# A nanobody against a LytTR family regulator

## The starting interface

The starting design was a 118-residue nanobody that met its target, a LytTR family transcriptional regulator from the Terrabacteria group, mainly through CDR2. All structures and binding outcomes here were predicted by computation, and none came from an experiment.

Target sequence: MNDIIILSKSGRFISVKTINGEYILSDPLYQVEQKLNPTWFVKISQSEIVNLKYVKKWSFEGGGTIKIELINGIKSYTSRRYTKAIREILKGGKPLK

Starting nanobody: EVQLVESGGGLVQPGGSLRLSCAASGYSVSDYPMGWYRQAPGKGREFVAAIGLAGITRYADSVKGRFTISRDNSKNTVYLQMNSLRAEDTAVYYCAADGVTGTGPSYWGQGTQVTVSS

In silico complex, binder last:
């Protein structure tokens, strides 16, 4: 499903924010990840997967993390473990500044 | 009416280059994710390259380092620069645009043939 903006683990459930609304899934995040298009969906932390096509801009934060701003006012941050991989992906595009 | 029109395809020798263009009308290329897909005879349509709202680019592994997607908002056009072409790149190339409905690409062009042969 290509309209997903972000998936976030919350306790036992996954919050899925889409263009058309928000959904709750009970599946493990790794199982949901396997069904997503890897071209656009990437993990930014152990608990969050973002759809890169809906990123509006990003900025590098203190402490070695990246703030990611998505459509619909959604904001999230990479964890330190994932920041290097996300930085490499972002080098392929231009920030909007 | 939303239209996507591809051009720039043709016959080229291995190692050669082509630049494909996708001119859009009826909507702005800067407002939605855009992509290139291709279909070889007897095969399904496969992803080639895409550009997101922030200009983040993604590529299929088979074309990384050889193909470059770009966007010129003033001409409402998306490009695919194809270098170091190989026989396996032979296909009809399609431009696609995502709509806001969330079902993936909502608009497709008619396609342009790229043939890589000696």
């Amino acid at each position: 499903m290509n309209d997903i903006i972000i998936l976030s683990k919350s306790g036992r459930f996954i919050s899925v924010k889409t263009i058309n609304g928000e959904y709750i899934l009970s599946d493990p995040l790794y199982q949901v990840e396997q069904k997503l298009n890897p071209t656009w969906f990437v993990k930014i932390s152990q608990s969050e997967i973002v759809n890169l096509k809906y990123v509006k801009k990003w900025s590098f934060e203190g402490g070695g993390t990246i703030k990611i701003e998505l459509i619909n006012g959604i904001k999230s941050y990479t964890s330190r473990r994932y920041t290097k991989a996300i930085r490499e992906i972002l080098k392929g595009g231009k920030p909007l500044k | 009416e939303v239209q996507l029109v591809e051009s720039g395809g043709g016959l080229v020798q291995p190692g050669g280059s082509l630049r494909l263009s996708c001119a859009a009308s009826g909507y702005s290329v800067s407002d939605y994710p855009m992509g290139w897909y291709r279909q070889a005879p007897g095969k399904g349509r496969e992803f080639v390259a895409a550009i997101g709202l922030a200009g983040i680019t993604r590529y299929a592994d088979s074309v990384k380092g050889r193909f470059t997607i770009s966007r010129d908002n003033s001409k409402n056009t998306v490009y695919l620069q194809m270098n170091s072409l190989r026989a396996e790149d032979t296909a009809v190339y399609y431009c696609a645009a995502d709509g806001v409905t969330g079902t993936g690409p909502s608009y497709w062009g008619q396609g342009t043939q790229v043939t890589v042969s000696s």

Residues are numbered sequentially along each chain, without an antibody numbering scheme.

In CDR2, the binder's A50 rested on target W40, and its I56 lay against target V55, W58 and L90. Binder R58 hydrogen-bonded to the backbone of target T39, while binder L53 and A54 made backbone hydrogen bonds with target K53 and V55. Outside that loop, framework F47 touched target T39, and target K53 met both P33 of CDR1 and D98 of CDR3.

Each step edited the binder and was compared with the working design, the best one up to that point.

## CDR3 and its neighbours in CDR2

The first step changed D to E at position 98, and predicted binding was unchanged. Both acids formed a salt bridge with target K53, so the extra methylene apparently added nothing. The working design kept D98.

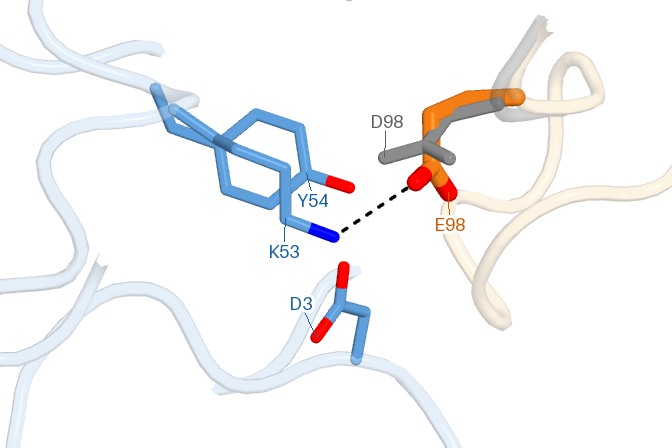
D to E at position 98 near target D3, K53 and Y54, with the old side chain gray, the new one orange and target residues blue. These views use one predicted model apiece and draw its polar contacts as dashes; the description keeps to bonds found in a majority of the models.

Next came T to I at position 103 with P to Y at position 105, a pair that gave a predicted gain and was carried forward. Binder T103 had grazed target N2, and the more hydrophobic isoleucine grazed target M1. Neither residue at 105 held a lasting contact. The contacts did not explain the gain, and neither edit was tested alone.

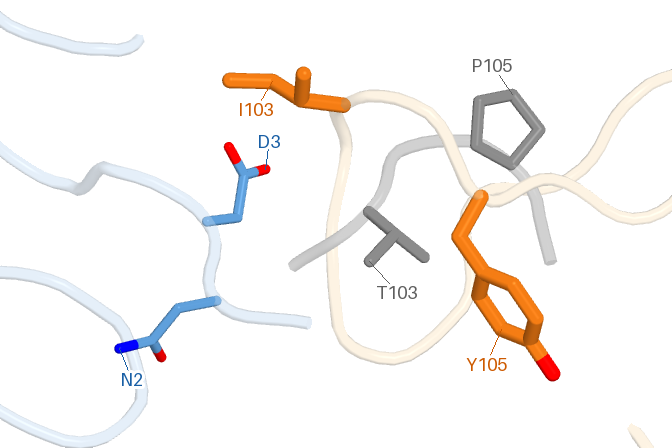
T to I at position 103 and P to Y at position 105, with target N2 and D3.

The third step combined G to S at position 52 with V to H at position 100. It was superior by the score, and both edits stayed. Glycine had only brushed target W40 and K53, whereas serine settled against W40. Valine had skimmed target I19 and Y54, and histidine found no stable partner.

Elsewhere, binder A54 reached target L96, binder P33 lost touch with target Y54, and binder L53 lost its backbone hydrogen bond to target K53. Filling a small gap beside the tryptophan may have helped, though the credit belonged to the pair.

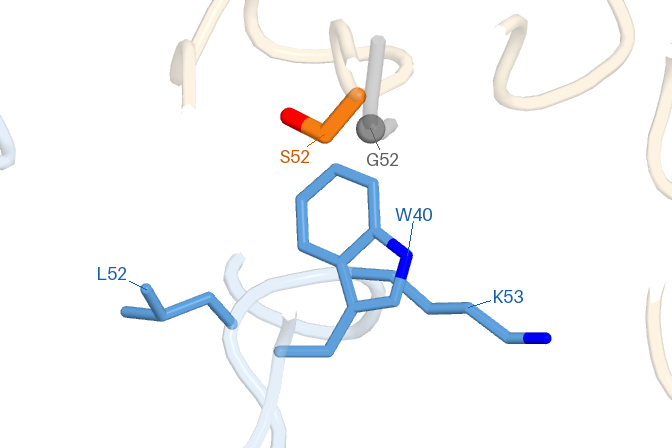
G to S at position 52, with target W40, L52 and K53.

Y to P at position 105 then restored the original residue. This was predicted to be advantageous and joined the working design. The tyrosine had by now been brushing target W40, and proline made no lasting contact. However, binder H100 now lay against target Y54 and hydrogen-bonded to it, and binder D98 nestled against target K53. Proline restricts the backbone, so it may have helped position CDR3 for those contacts.

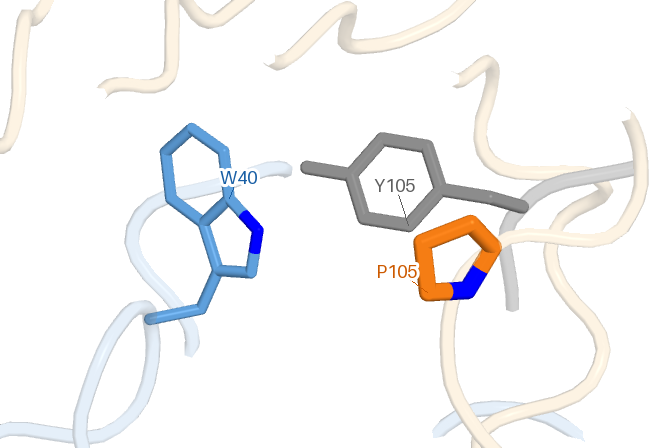
Y to P at position 105, with target W40.

With G to E at position 55, predicted binding was improved, and the edit was retained. Glycine had made only glancing contact with target G92, G93 and K94, while glutamate lay along K94. An acid is a plausible neighbour for lysine, but no salt bridge was seen, so the added contact surface may have been what counted.

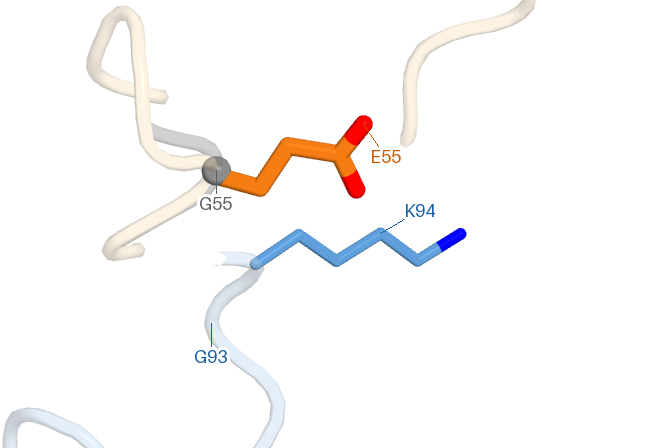
G to E at position 55, with target G93 and K94.

## Around target T39, K53 and W58

R to W at position 58 produced a large predicted loss and was dropped. Arginine had hydrogen-bonded to the backbone of target P38 and T39 while resting against target T39, W40 and L52. With tryptophan, the complex could not be modelled reliably. A rigid indole probably could not match arginine's reach or its set of hydrogen-bond donors.

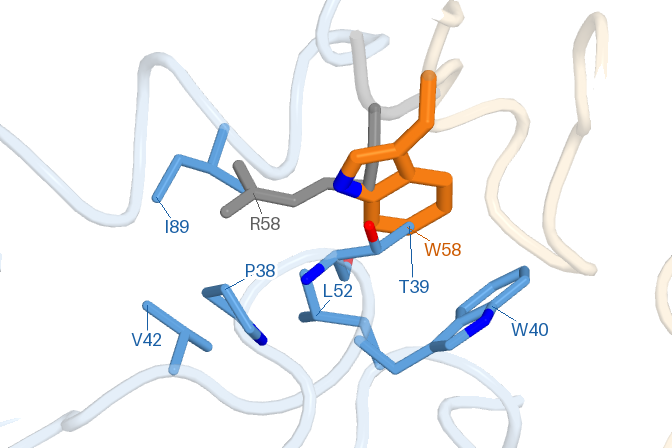
R to W at position 58, with target P38, T39, W40, V42, L52 and I89.

D to Q at position 98 together with H to M at position 100 was far inferior by the score, and neither was kept. Glutamine hydrogen-bonded to target D3 and K53, removing the aspartate's like-charge encounter with D3 but also its salt bridge to K53. Methionine only grazed target Y54, where histidine had offered both close contact and a hydrogen bond. Either lost interaction, or both, could have been responsible.

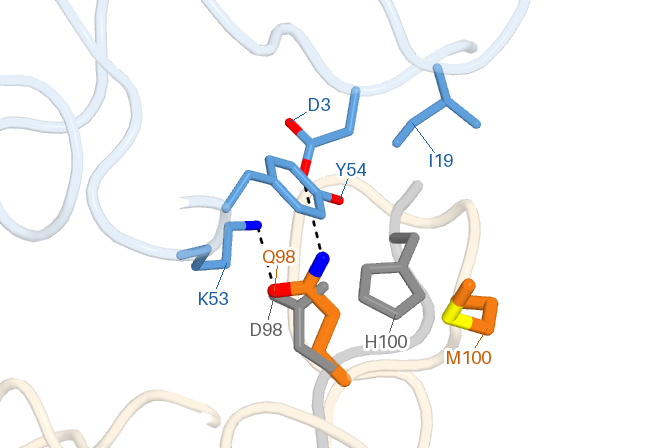
D to Q at position 98 and H to M at position 100, with target D3, I19, K53 and Y54.

I to T at position 56 was predicted to be severely damaging, so isoleucine stayed. It had sat in a hydrophobic patch made by target L52, V55, W58 and L90, and the threonine variant had no dependable placement on the target. Threonine is also branched, but it is smaller and polar, and presumably filled that patch poorly.

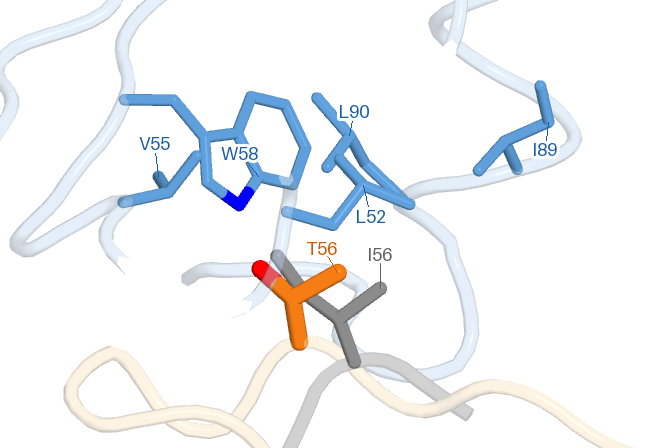
I to T at position 56, with target L52, V55, W58, I89 and L90.

A to W at position 54 reduced predicted binding and was set aside. In the working design, alanine touched target W58 and shared a backbone hydrogen bond with target K94. Tryptophan gave up both and spread over target Y54, V55, K56 and I71. The broader surface apparently did not repay the loss of alanine's close fit.

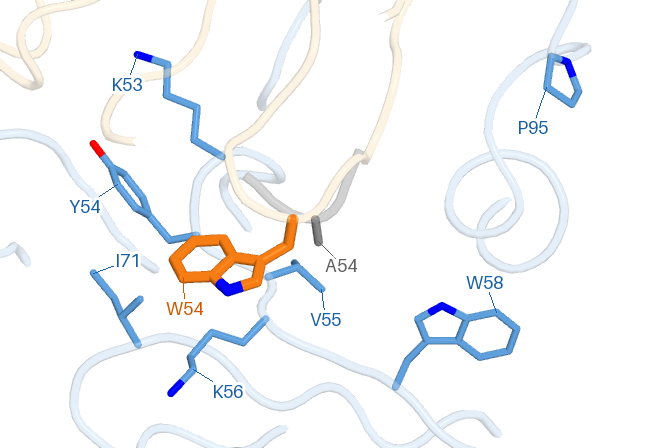
A to W at position 54, with target K53, Y54, V55, K56, W58, I71 and P95.

## The flanks of the site

The following step paired I to D at position 51 with G to P at position 102. The result was a large predicted loss, and both were discarded. Position 51 only skimmed target W40 with either residue. Glycine at 102 had brushed target D3, while proline met target I4 and F41 and made a backbone hydrogen bond with target N37. Binder T101 gained a backbone hydrogen bond to target K53 and binder R58 reached target I89, but binder H100 lost its close fit against target Y54.

The new contacts did not account for so large a loss. Position 51 usually points into a nanobody's core, where a charge would be costly, and proline may have reshaped CDR3. The two possibilities were not separated.

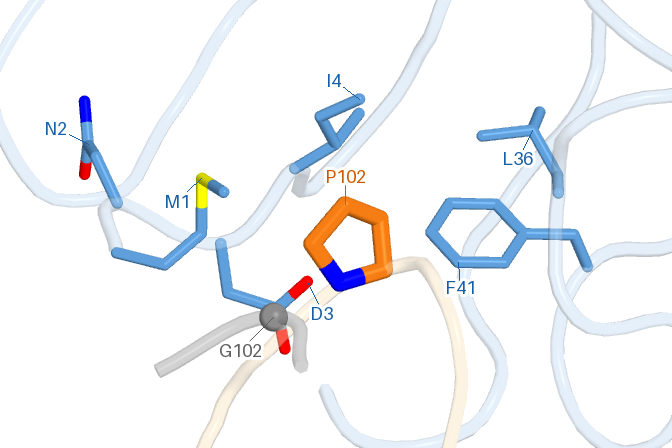
G to P at position 102, with target M1, N2, D3, I4, L36 and F41.

## CDR2 from target W40 to K94

R to K at position 58 sharply reduced predicted binding, and the working design kept arginine. Lysine preserved the positive charge and still touched target T39 and W40, but it lost target L52 and the hydrogen bonds to the P38 and T39 backbone. Together with the tryptophan result, this suggested that the site needed the guanidinium group itself.

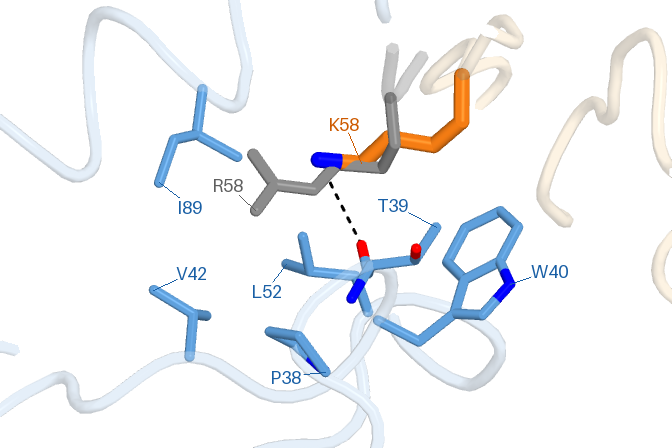
R to K at position 58, with target P38, T39, W40, V42, L52 and I89.

I to M at position 56 proved far inferior by the score and was not adopted. Methionine still met target L52, V55 and L90, but it missed target W58, as did binder A54. Since threonine had also fared badly, the patch seemed to require both the hydrophobicity and the shape of isoleucine.

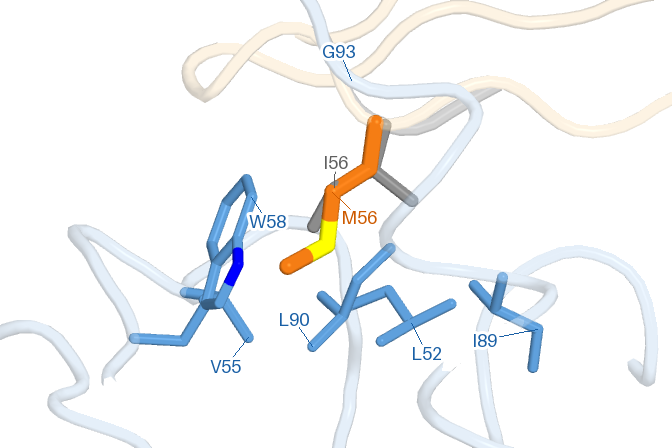
I to M at position 56, with target L52, V55, W58, I89, L90 and G93.

For A to H at position 54, the predicted loss was large, and alanine remained. Histidine leaned on target K56 and hydrogen-bonded to its backbone, and binder R58 picked up target I89. Alanine's contact with target W58 and its backbone bond to target K94 were gone, suggesting that a ring could not sit where the methyl group had.

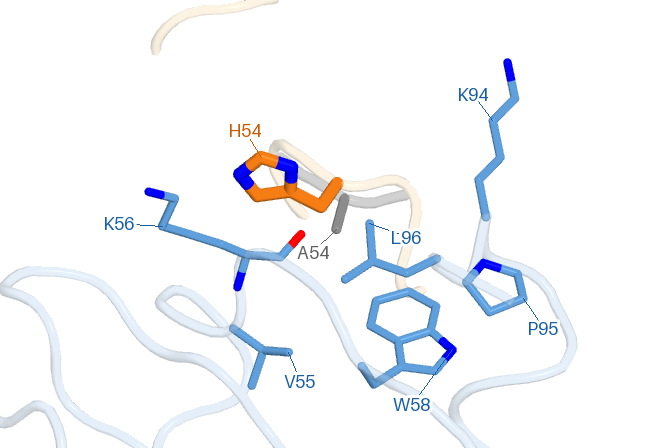
A to H at position 54, with target V55, K56, W58, K94, P95 and L96.

S to Y at position 52 with A to L at position 54 was predicted to be highly damaging and went no further. Small side chains had fitted against target W40 and W58, respectively, and the enlarged loop yielded no trustworthy binding arrangement. Crowding was a likely cause, at either position or both.

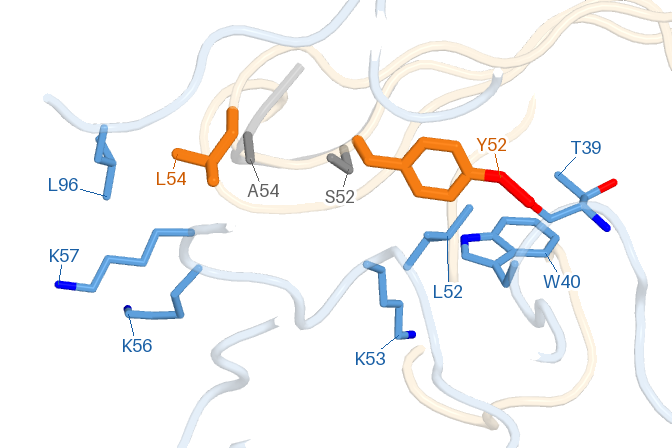
S to Y at position 52 and A to L at position 54, with target T39, W40, L52, K53, K56, K57 and L96.

S to W at position 52 with E to Y at position 55 also brought a steep predicted loss, leaving the working design as it was. Serine had rested on target W40 and glutamate on target K94, but the model of the new complex was too uncertain to assign contacts. An aromatic ring at 52 may have been too bulky, though it was never tried alone.

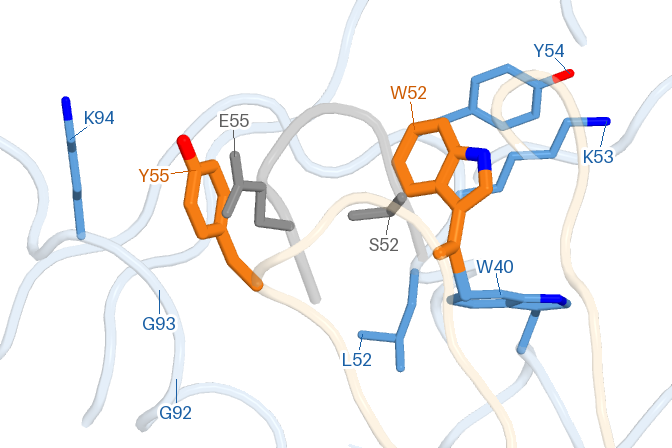
S to W at position 52 and E to Y at position 55, with target W40, L52, K53, Y54, G92, G93 and K94.

After A to L at position 50 and L to Y at position 53, predicted binding was greatly reduced, and the pair was rejected. Alanine had lain directly against target W40, while the leucine at 53 only grazed target K53 and L96. The variant could not be placed with confidence. Extra bulk against W40 offered one explanation, but the tyrosine could have contributed too.

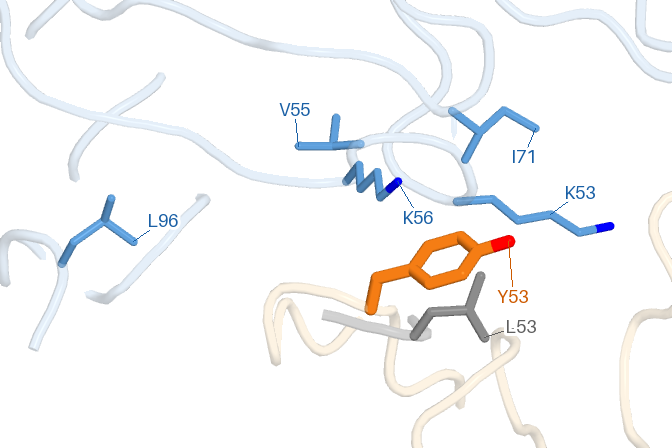
L to Y at position 53, with target K53, V55, K56, I71 and L96.

A to Y at position 54 was inferior by the score and was not carried forward. Tyrosine lay against target V55 and K56, and binder R58 gained target I89. Like tryptophan and histidine, it gave up the contact with target W58 and the backbone bond to target K94, again pointing to the value of a small residue here.

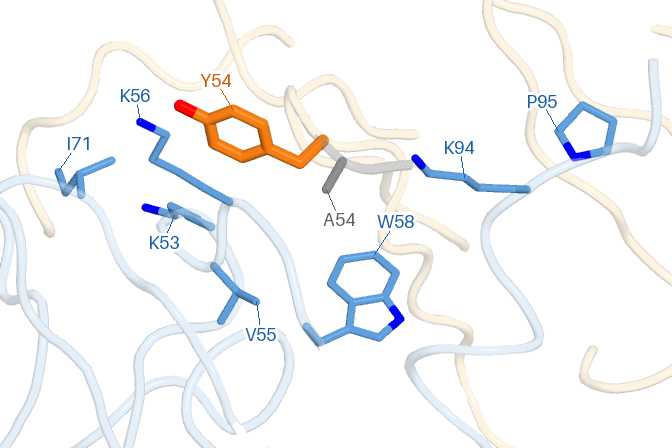
A to Y at position 54, with target K53, V55, K56, W58, I71, K94 and P95.

## The whole interface

The best design was the one reached at the fifth step. It carried G to S at position 52, G to E at position 55, V to H at position 100 and T to I at position 103. It was far superior to the start by the score, and its interface was predicted with confidence.

Final nanobody: EVQLVESGGGLVQPGGSLRLSCAASGYSVSDYPMGWYRQAPGKGREFVAAISLAEITRYADSVKGRFTISRDNSKNTVYLQMNSLRAEDTAVYYCAADGHTGIGPSYWGQGTQVTVSS

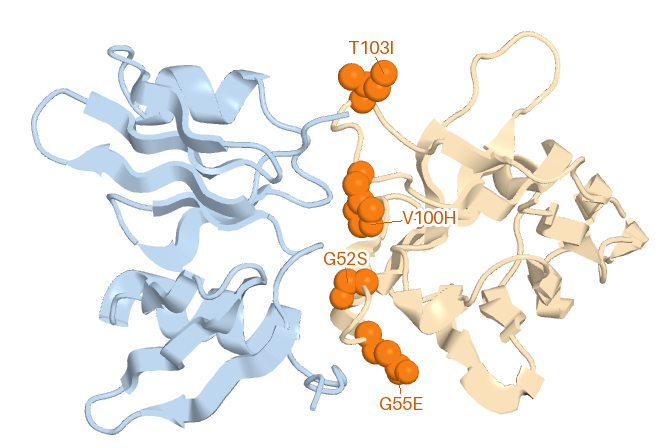
The final complex, with the target pale blue, the binder pale orange and the side chains that differ from the start as orange spheres.

The predictions favored an interface carried by a closely fitted CDR2. They preferred arginine at binder position 58, bonding to the backbone of target P38 and T39, and isoleucine at 56, filling the patch of target L52, V55, W58 and L90. Alanine suited position 54 beside target W58, and glutamate suited 55 beside target K94. Small residues at 50 and 52 appeared to suit target W40, although that evidence came from paired edits.

In CDR3, the predictions favored proline over tyrosine at 105. They also supported an acid at 98 for target K53 and histidine at 100 for target Y54, though these two were only removed together.

They argued against rings at 54, added bulk against target W40, and even the conservative substitutions tried at 56 and 58. New contacts elsewhere did not make up for disturbing this predicted fit.